Target, the 3-hydroxyacyl-[acyl-carrier-protein] dehydratase FabZ from Methylobacterium nodulans: MEPDAMTETPTELGTADIMRVMELLPHRYPFLLVDRITAINGDDSCIGIKNVTINEPQFTGHFPAMPVFPGVLLVEGMAQTAGAICCAHKLQNNTKPSRVYLMTIDKVKFRKPVVPGDTVEYHMKKVSNRRFMWWFRGEAKVNGVLVAEAEIGAMLVTE

Starting design, an 87-residue minibinder: SQAAVLSKQLGYFVVSREEFAVITERLLALTEKYGSENPDQVFEELIREREAEGYGDFARLLAQVLREMRPPNLLDAVEQILSDVRQ

The two are predicted to dock like this:
Amino acid sequence: MEPDAMTETPTELGTADIMRVMELLPHRYPFLLVDRITAINGDDSCIGIKNVTINEPQFTGHFPAMPVFPGVLLVEGMAQTAGAICCAHKLQNNTKPSRVYLMTIDKVKFRKPVVPGDTVEYHMKKVSNRRFMWWFRGEAKVNGVLVAEAEIGAMLVTE
Amino acid sequence: SQAAVLSKQLGYFVVSREEFAVITERLLALTEKYGSENPDQVFEELIREREAEGYGDFARLLAQVLREMRPPNLLDAVEQILSDVRQ
């Protein structure tokens, strides 16, 4: 039995597959660090997804005897994820492109190693927005376990 | 640090929020000194000042962002940015 239109599901959240991610972001291999984005709620929140595989070039050096996904790249993945939803949101509400400039990173903690075979979820939530600055809280999770966190600040410039 | 090296490779120059507040306070003082109508002079002096402290690349980024923003009044924009950072 289908629900009627008045009681249908809550507002469905957006998604972005890899092709859409590549439209939203200029980053490419080996520095495109998000495969897809789900649970997109405007520019307010989302979940970015990165499948970590042994084929990634950083593992030749980090580290030859024990591959570990560098913590700084988790923070970069969080920033890319937040930037993508901000760009997507602006395109929907403005005919002019917007540019997002990463300005600050704070409150960084790396709690558990991430390794090849892990699927990382970047849980991004906007924590404040003012006229020129936006701050996001990012939490990287593997199988629901918090492995890293950061607070990221950016400036958004509309042409 | 590894983070700083990687950030530079990615073309991003980042600071802490507290450091950004300090840099923006300096930018505000320079804007008051040289006037909103003289953004190039303000930015040159900020970059020169911040280079001595190791923040020259970030100051160049901030100047680039403000030039692209093209605020009608630089002083008002800088005041608002400082307010935003301190929230």

The site centered on a target strand running through Y101, M103 and I105, which made backbone hydrogen bonds with binder V15. On one side, the binder's first helix and following loop met target F31, V72, L73 and E76. On the other, its fourth and fifth helices covered a hydrophobic surface formed by target Y101, M103, F132, M133, W135 and M155, bordered by R99, R130 and R131. All complexes described here were modeled, so every outcome is a prediction rather than a measurement.

The first design, L6R + F58S, scored below the starting sequence, which remained the current lead. In helix 1, L6 had rested against target V72 and L73; in a shifted pose, the arginine lay against target Y101 and made a backbone hydrogen bond with V100. In helix 4, serine gave up the contact of F58 with target M103. Either loss of hydrophobic packing could have been responsible.

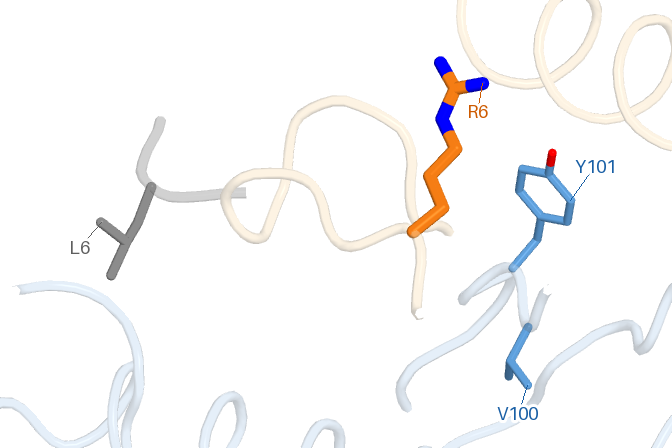
L6R near target V100 and Y101, with the old binder laid onto the new pose (old side chain gray, new orange, target residues blue). Throughout, dashed lines are the polar contacts of just the one model drawn; some don't hold up in repeat predictions, and the text doesn't count them.

A3G + Q87M also scored below the lead. Neither alanine nor glycine at binder position 3 held a steady contact, and the terminal methionine leaned on target R130 as glutamine had. The contacts did not explain the drop, although glycine may have made helix 1 less stable.

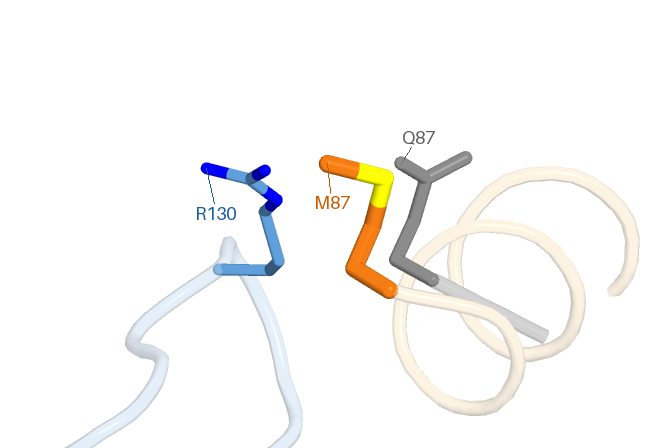
Q87M beside target R130.

With Q80I, the design scored about level with the lead and was set aside. Isoleucine in helix 5 touched target R131 and F132 just as glutamine had, while binder D84 lost its hydrogen bond to the backbone of target M133. Added hydrophobicity here brought no evident benefit.

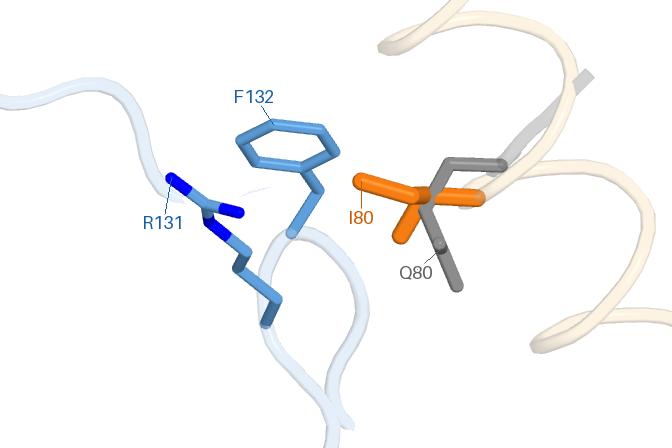
Q80I with target R131 and F132.

The pair L6Y + E68D came in below the lead. The pose shifted, and tyrosine met target P26 and H27 rather than V72 and L73. In helix 4, the shorter aspartate kept the salt bridge to target R99 and the hydrogen bond to Y101, but no longer packed against that ring. The effects of the two substitutions could not be separated.

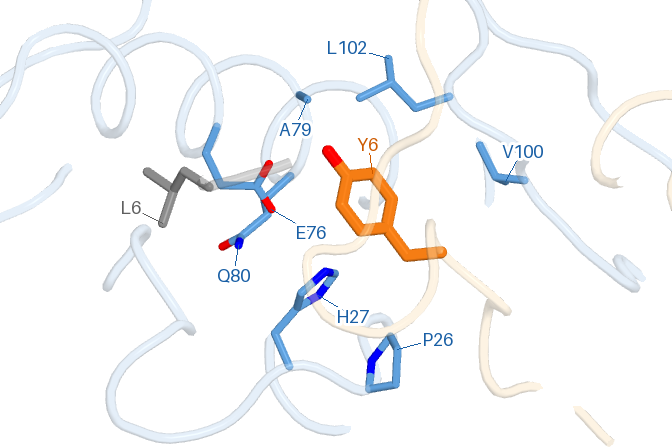
L6Y, with the old binder laid onto the new pose, among target residues including P26, H27 and E76.

D84E scored above the starting sequence and became the current lead. Aspartate in helix 5 had formed a salt bridge with target R130 and hydrogen bonds to the backbone of F132 and M133. Glutamate gave up the salt bridge but extended the hydrogen bonding to the backbone of target R131 and added packing against R131 and F132, while binder Q80 lost touch with R131. The extra methylene probably let the carboxylate settle more fully against this target loop.

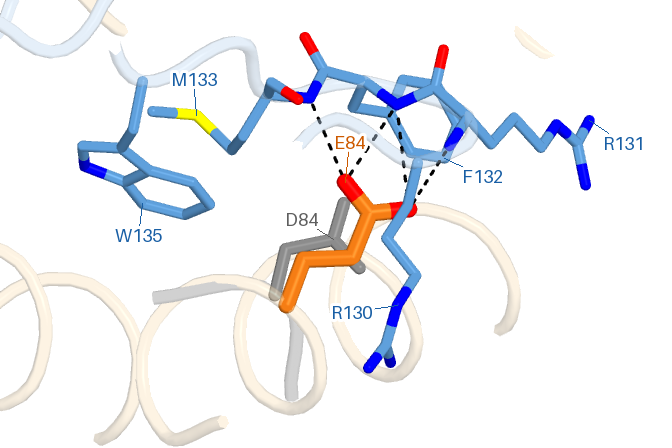
D84E with target R130, R131, F132, M133 and W135.

Built on that new lead, V65M + Q87E scored below it. Methionine in helix 4 added target M103 to valine's contacts with Y101 and M155, and E87 gained a salt bridge to target R130. However, binder L61, E68 and V85 lost their packing against target M103, Y101 and W135, respectively. The longer methionine may have crowded its neighbors, though neither substitution was tried alone.

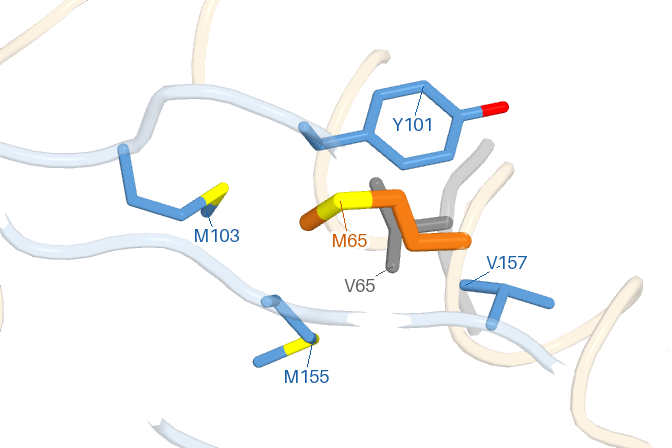
V65M among target Y101, M103, M155 and V157.

L62Y + Q87F made no clear difference, and the lead stood. In helix 4, tyrosine pressed against target M103 and M155, which leucine had only grazed, while phenylalanine left target R130 for V127, S128 and W135. Meanwhile binder L61 lost target M103, and binder R17 came near the like charge of target K107. Gains and losses may have canceled.

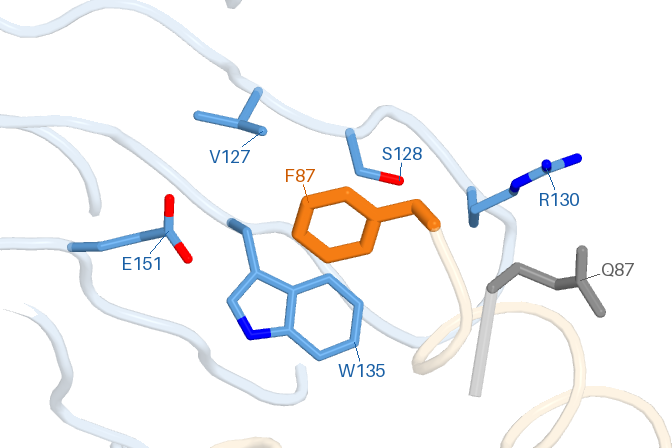
Q87F near target V127, S128, R130, W135 and E151.

Next, A77W + I81V, both in helix 5, scored below the lead. Tryptophan reached target F132 and M155, where alanine had merely brushed F132, and valine kept F132 but lost isoleucine's contact with M155. Binder F20 and L61 also came away from target M103, and binder Q9 from target V72, suggesting that the pair disturbed the fit well beyond its own helix.

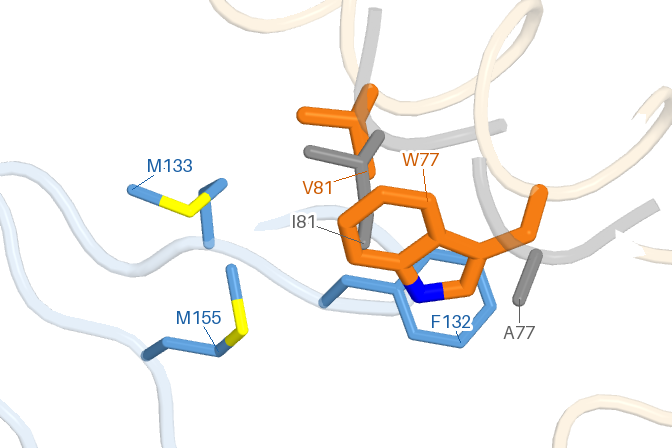
A77W + I81V with target F132, M133 and M155.

The design carrying A3S + L10V in helix 1 fell below the lead. Serine made a hydrogen bond to the backbone of target I105, which alanine had scarcely reached. Valine touched target V72, as leucine did in the lead, and the distant binder V85 lost target W135. These contacts offered no clear cause, although both new residues favor helices less than those they replaced.

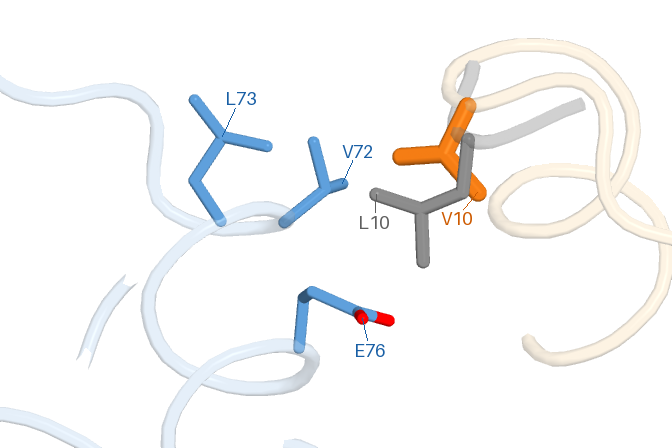
L10V near target V72, L73 and E76.

On its own, I81V scored about the same as the lead and was not kept. The smaller side chain again held target F132 and lost M155, and binder V85 slipped off target W135. Since these losses were tolerated, the earlier drop with A77W + I81V probably arose from the bulky tryptophan, alone or in combination with valine.

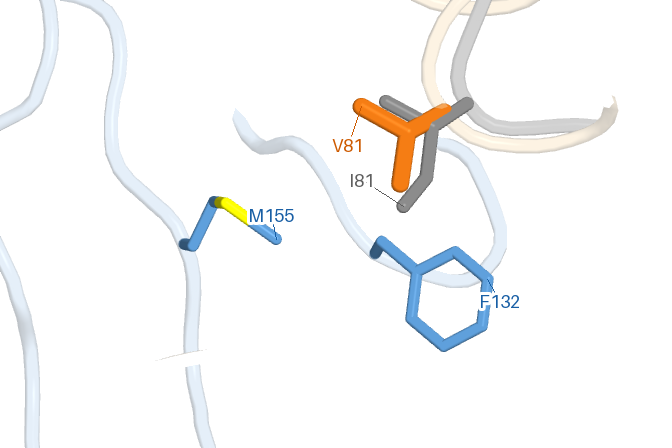
I81V beside target F132 and M155.

V85K scored far below the lead. Valine, near the end of helix 5, had rested on target W135, but the variant could not be placed reliably on the target, so its contacts were unknown. Losing the W135 contact had just proved tolerable, which suggested that the trouble was the lysine itself: a long, positive side chain near a hydrophobic surface and the target's arginines.

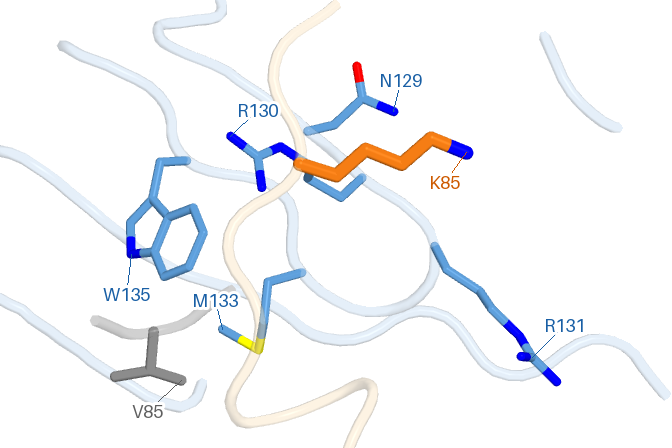
V85K, laid onto the earlier design's pose, with target N129, R130, R131, M133 and W135.

Y12R + I81L scored above the lead, and both substitutions were carried forward alongside D84E. In the loop after helix 1, arginine replaced tyrosine's hydrogen bond to target E76 with a salt bridge and still touched L102. Leucine kept target F132 and M155 and added M133; nearby, binder A77 settled onto target F132 while binder V85 left W135. Charge pairing, a better hydrophobic fit or both could have accounted for the gain.

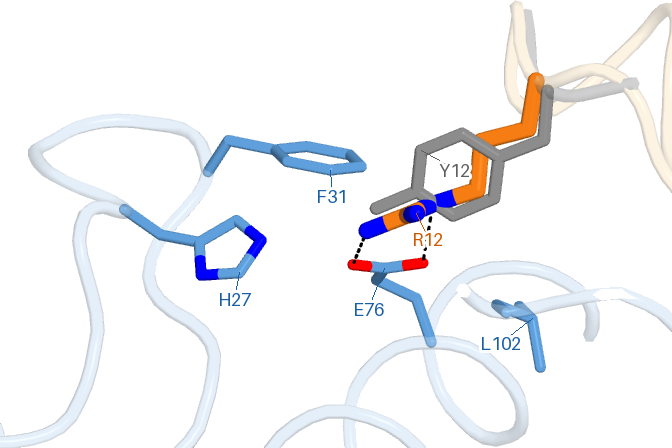
Y12R with target H27, F31, E76 and L102.

Against this lead, L61S + E84Y scored lower. Serine in helix 4 gave up leucine's packing against target Y101 and M103. Tyrosine still lay against target R130, F132 and M133 but made none of glutamate's hydrogen bonds to the loop backbone. Binder M69 and A77 also lost target M155 and F132, respectively, though binder V85 regained W135. Either substitution was a plausible cause.

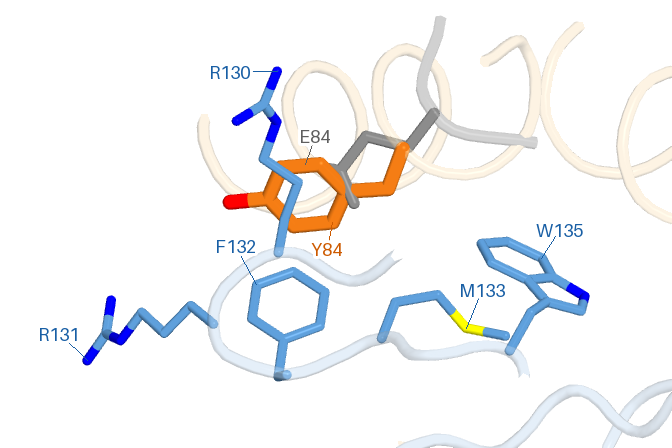
E84Y with target R130, R131, F132, M133 and W135.

R12K + F13P came out above the current lead and replaced it. Lysine preserved the salt bridge to target E76 and lay against F31 instead of L102. Binder F13 had only skimmed target L102 and M103, and proline only skimmed M103. Proline may have stiffened the loop leading into the backbone pairing at binder V15, or lysine may simply have fitted better.

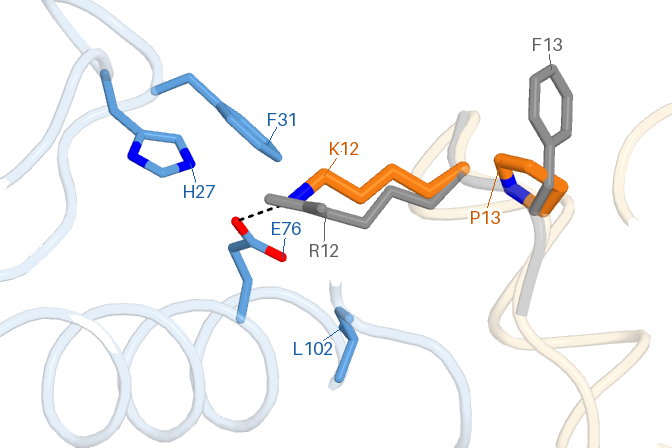
R12K + F13P near target H27, F31, E76 and L102.

S16T + A77L scored on a par with the lead and was not adopted. Threonine in the binder loop, like serine, made only glancing contact with target T104, I105 and D106. Leucine kept alanine's contact with target F132, but binder L81 lost its own, so the larger side chain may merely have redistributed the packing.

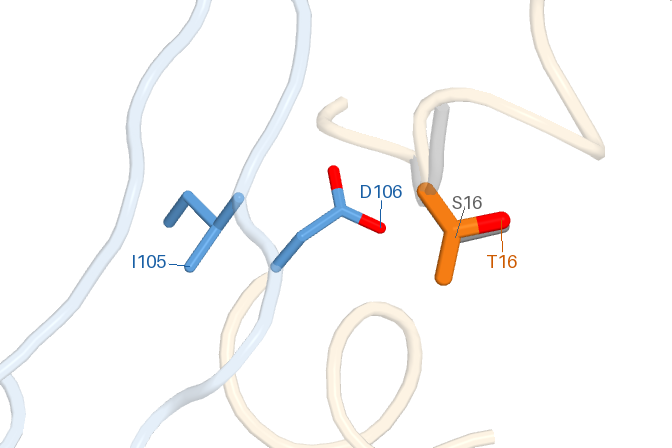
S16T beside target I105 and D106.

The combination S16T + Q80L landed neither clearly above nor below the lead, which stayed in place. Threonine again remained at the fringe, while leucine added target R131 to glutamine's contact with F132. As with isoleucine earlier, a hydrophobic residue at binder position 80 offered no apparent advantage.

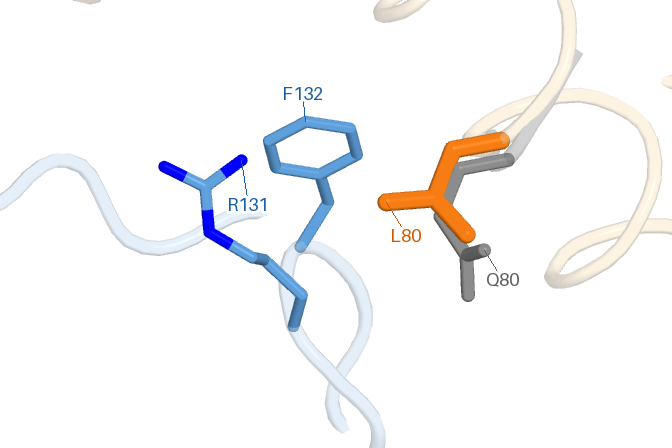
Q80L with target R131 and F132.

L30I + Q80E roughly matched the lead and was not retained. Binder position 30, in helix 2, had no lasting target contact with either side chain. Glutamate kept target F132 and added packing and a salt bridge with R131. That ion pair may have been too exposed to water to contribute much.

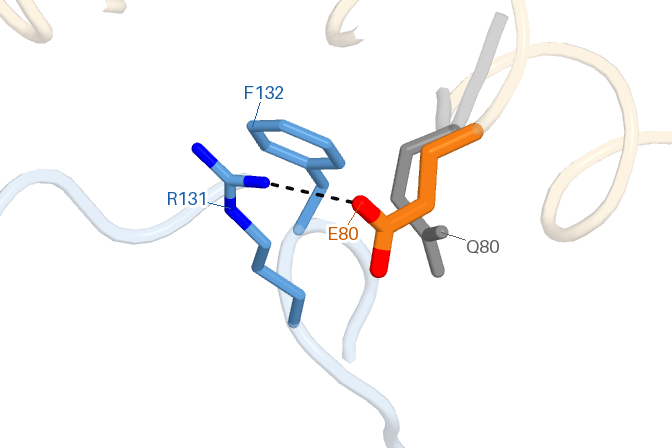
Q80E with target R131 and F132.

The best design overall carried Y12K + F13P + I81L + D84E and scored far above the start, with a confidently predicted interface: SQAAVLSKQLGKPVVSREEFAVITERLLALTEKYGSENPDQVFEELIREREAEGYGDFARLLAQVLREMRPPNLLDAVEQLLSEVRQ

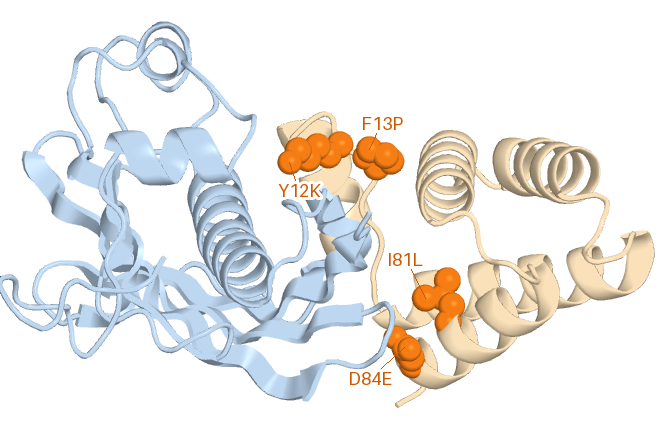
The whole final complex, with the target pale blue, the binder pale orange and the side chains that differ from the start as orange spheres.

Taken together, the predictions favored a binder that paired its V15 backbone with target M103 and I105 and surrounded that pairing with hydrophobic side chains. Binder L6 and L10 covered target V72, while binder V14, F20, F58, L61, V65, M69 and L81 spread over the surface around target Y101, M103, F132 and M155. Charged residues completed the interface. The clearest preference was for glutamate at binder position 84, hydrogen-bonded to the backbone of target R131 through M133. A positive residue at binder position 12 facing target E76, proline at 13 and leucine at 81 were also favored, though each arrived with a partner, and binder E68 remained paired with target R99.

Binder positions 16 and 80 accepted the replacements tried without benefit. The predictions argued most strongly against lysine at binder position 85. Less certainly, because these came in pairs, they disfavored serine in place of binder F58 or L61, arginine or tyrosine at 6, methionine at 65, tryptophan at 77 and tyrosine at 84. In these models, an added contact was seldom enough by itself, and the favored designs kept the central packing on target Y101 and M103 intact.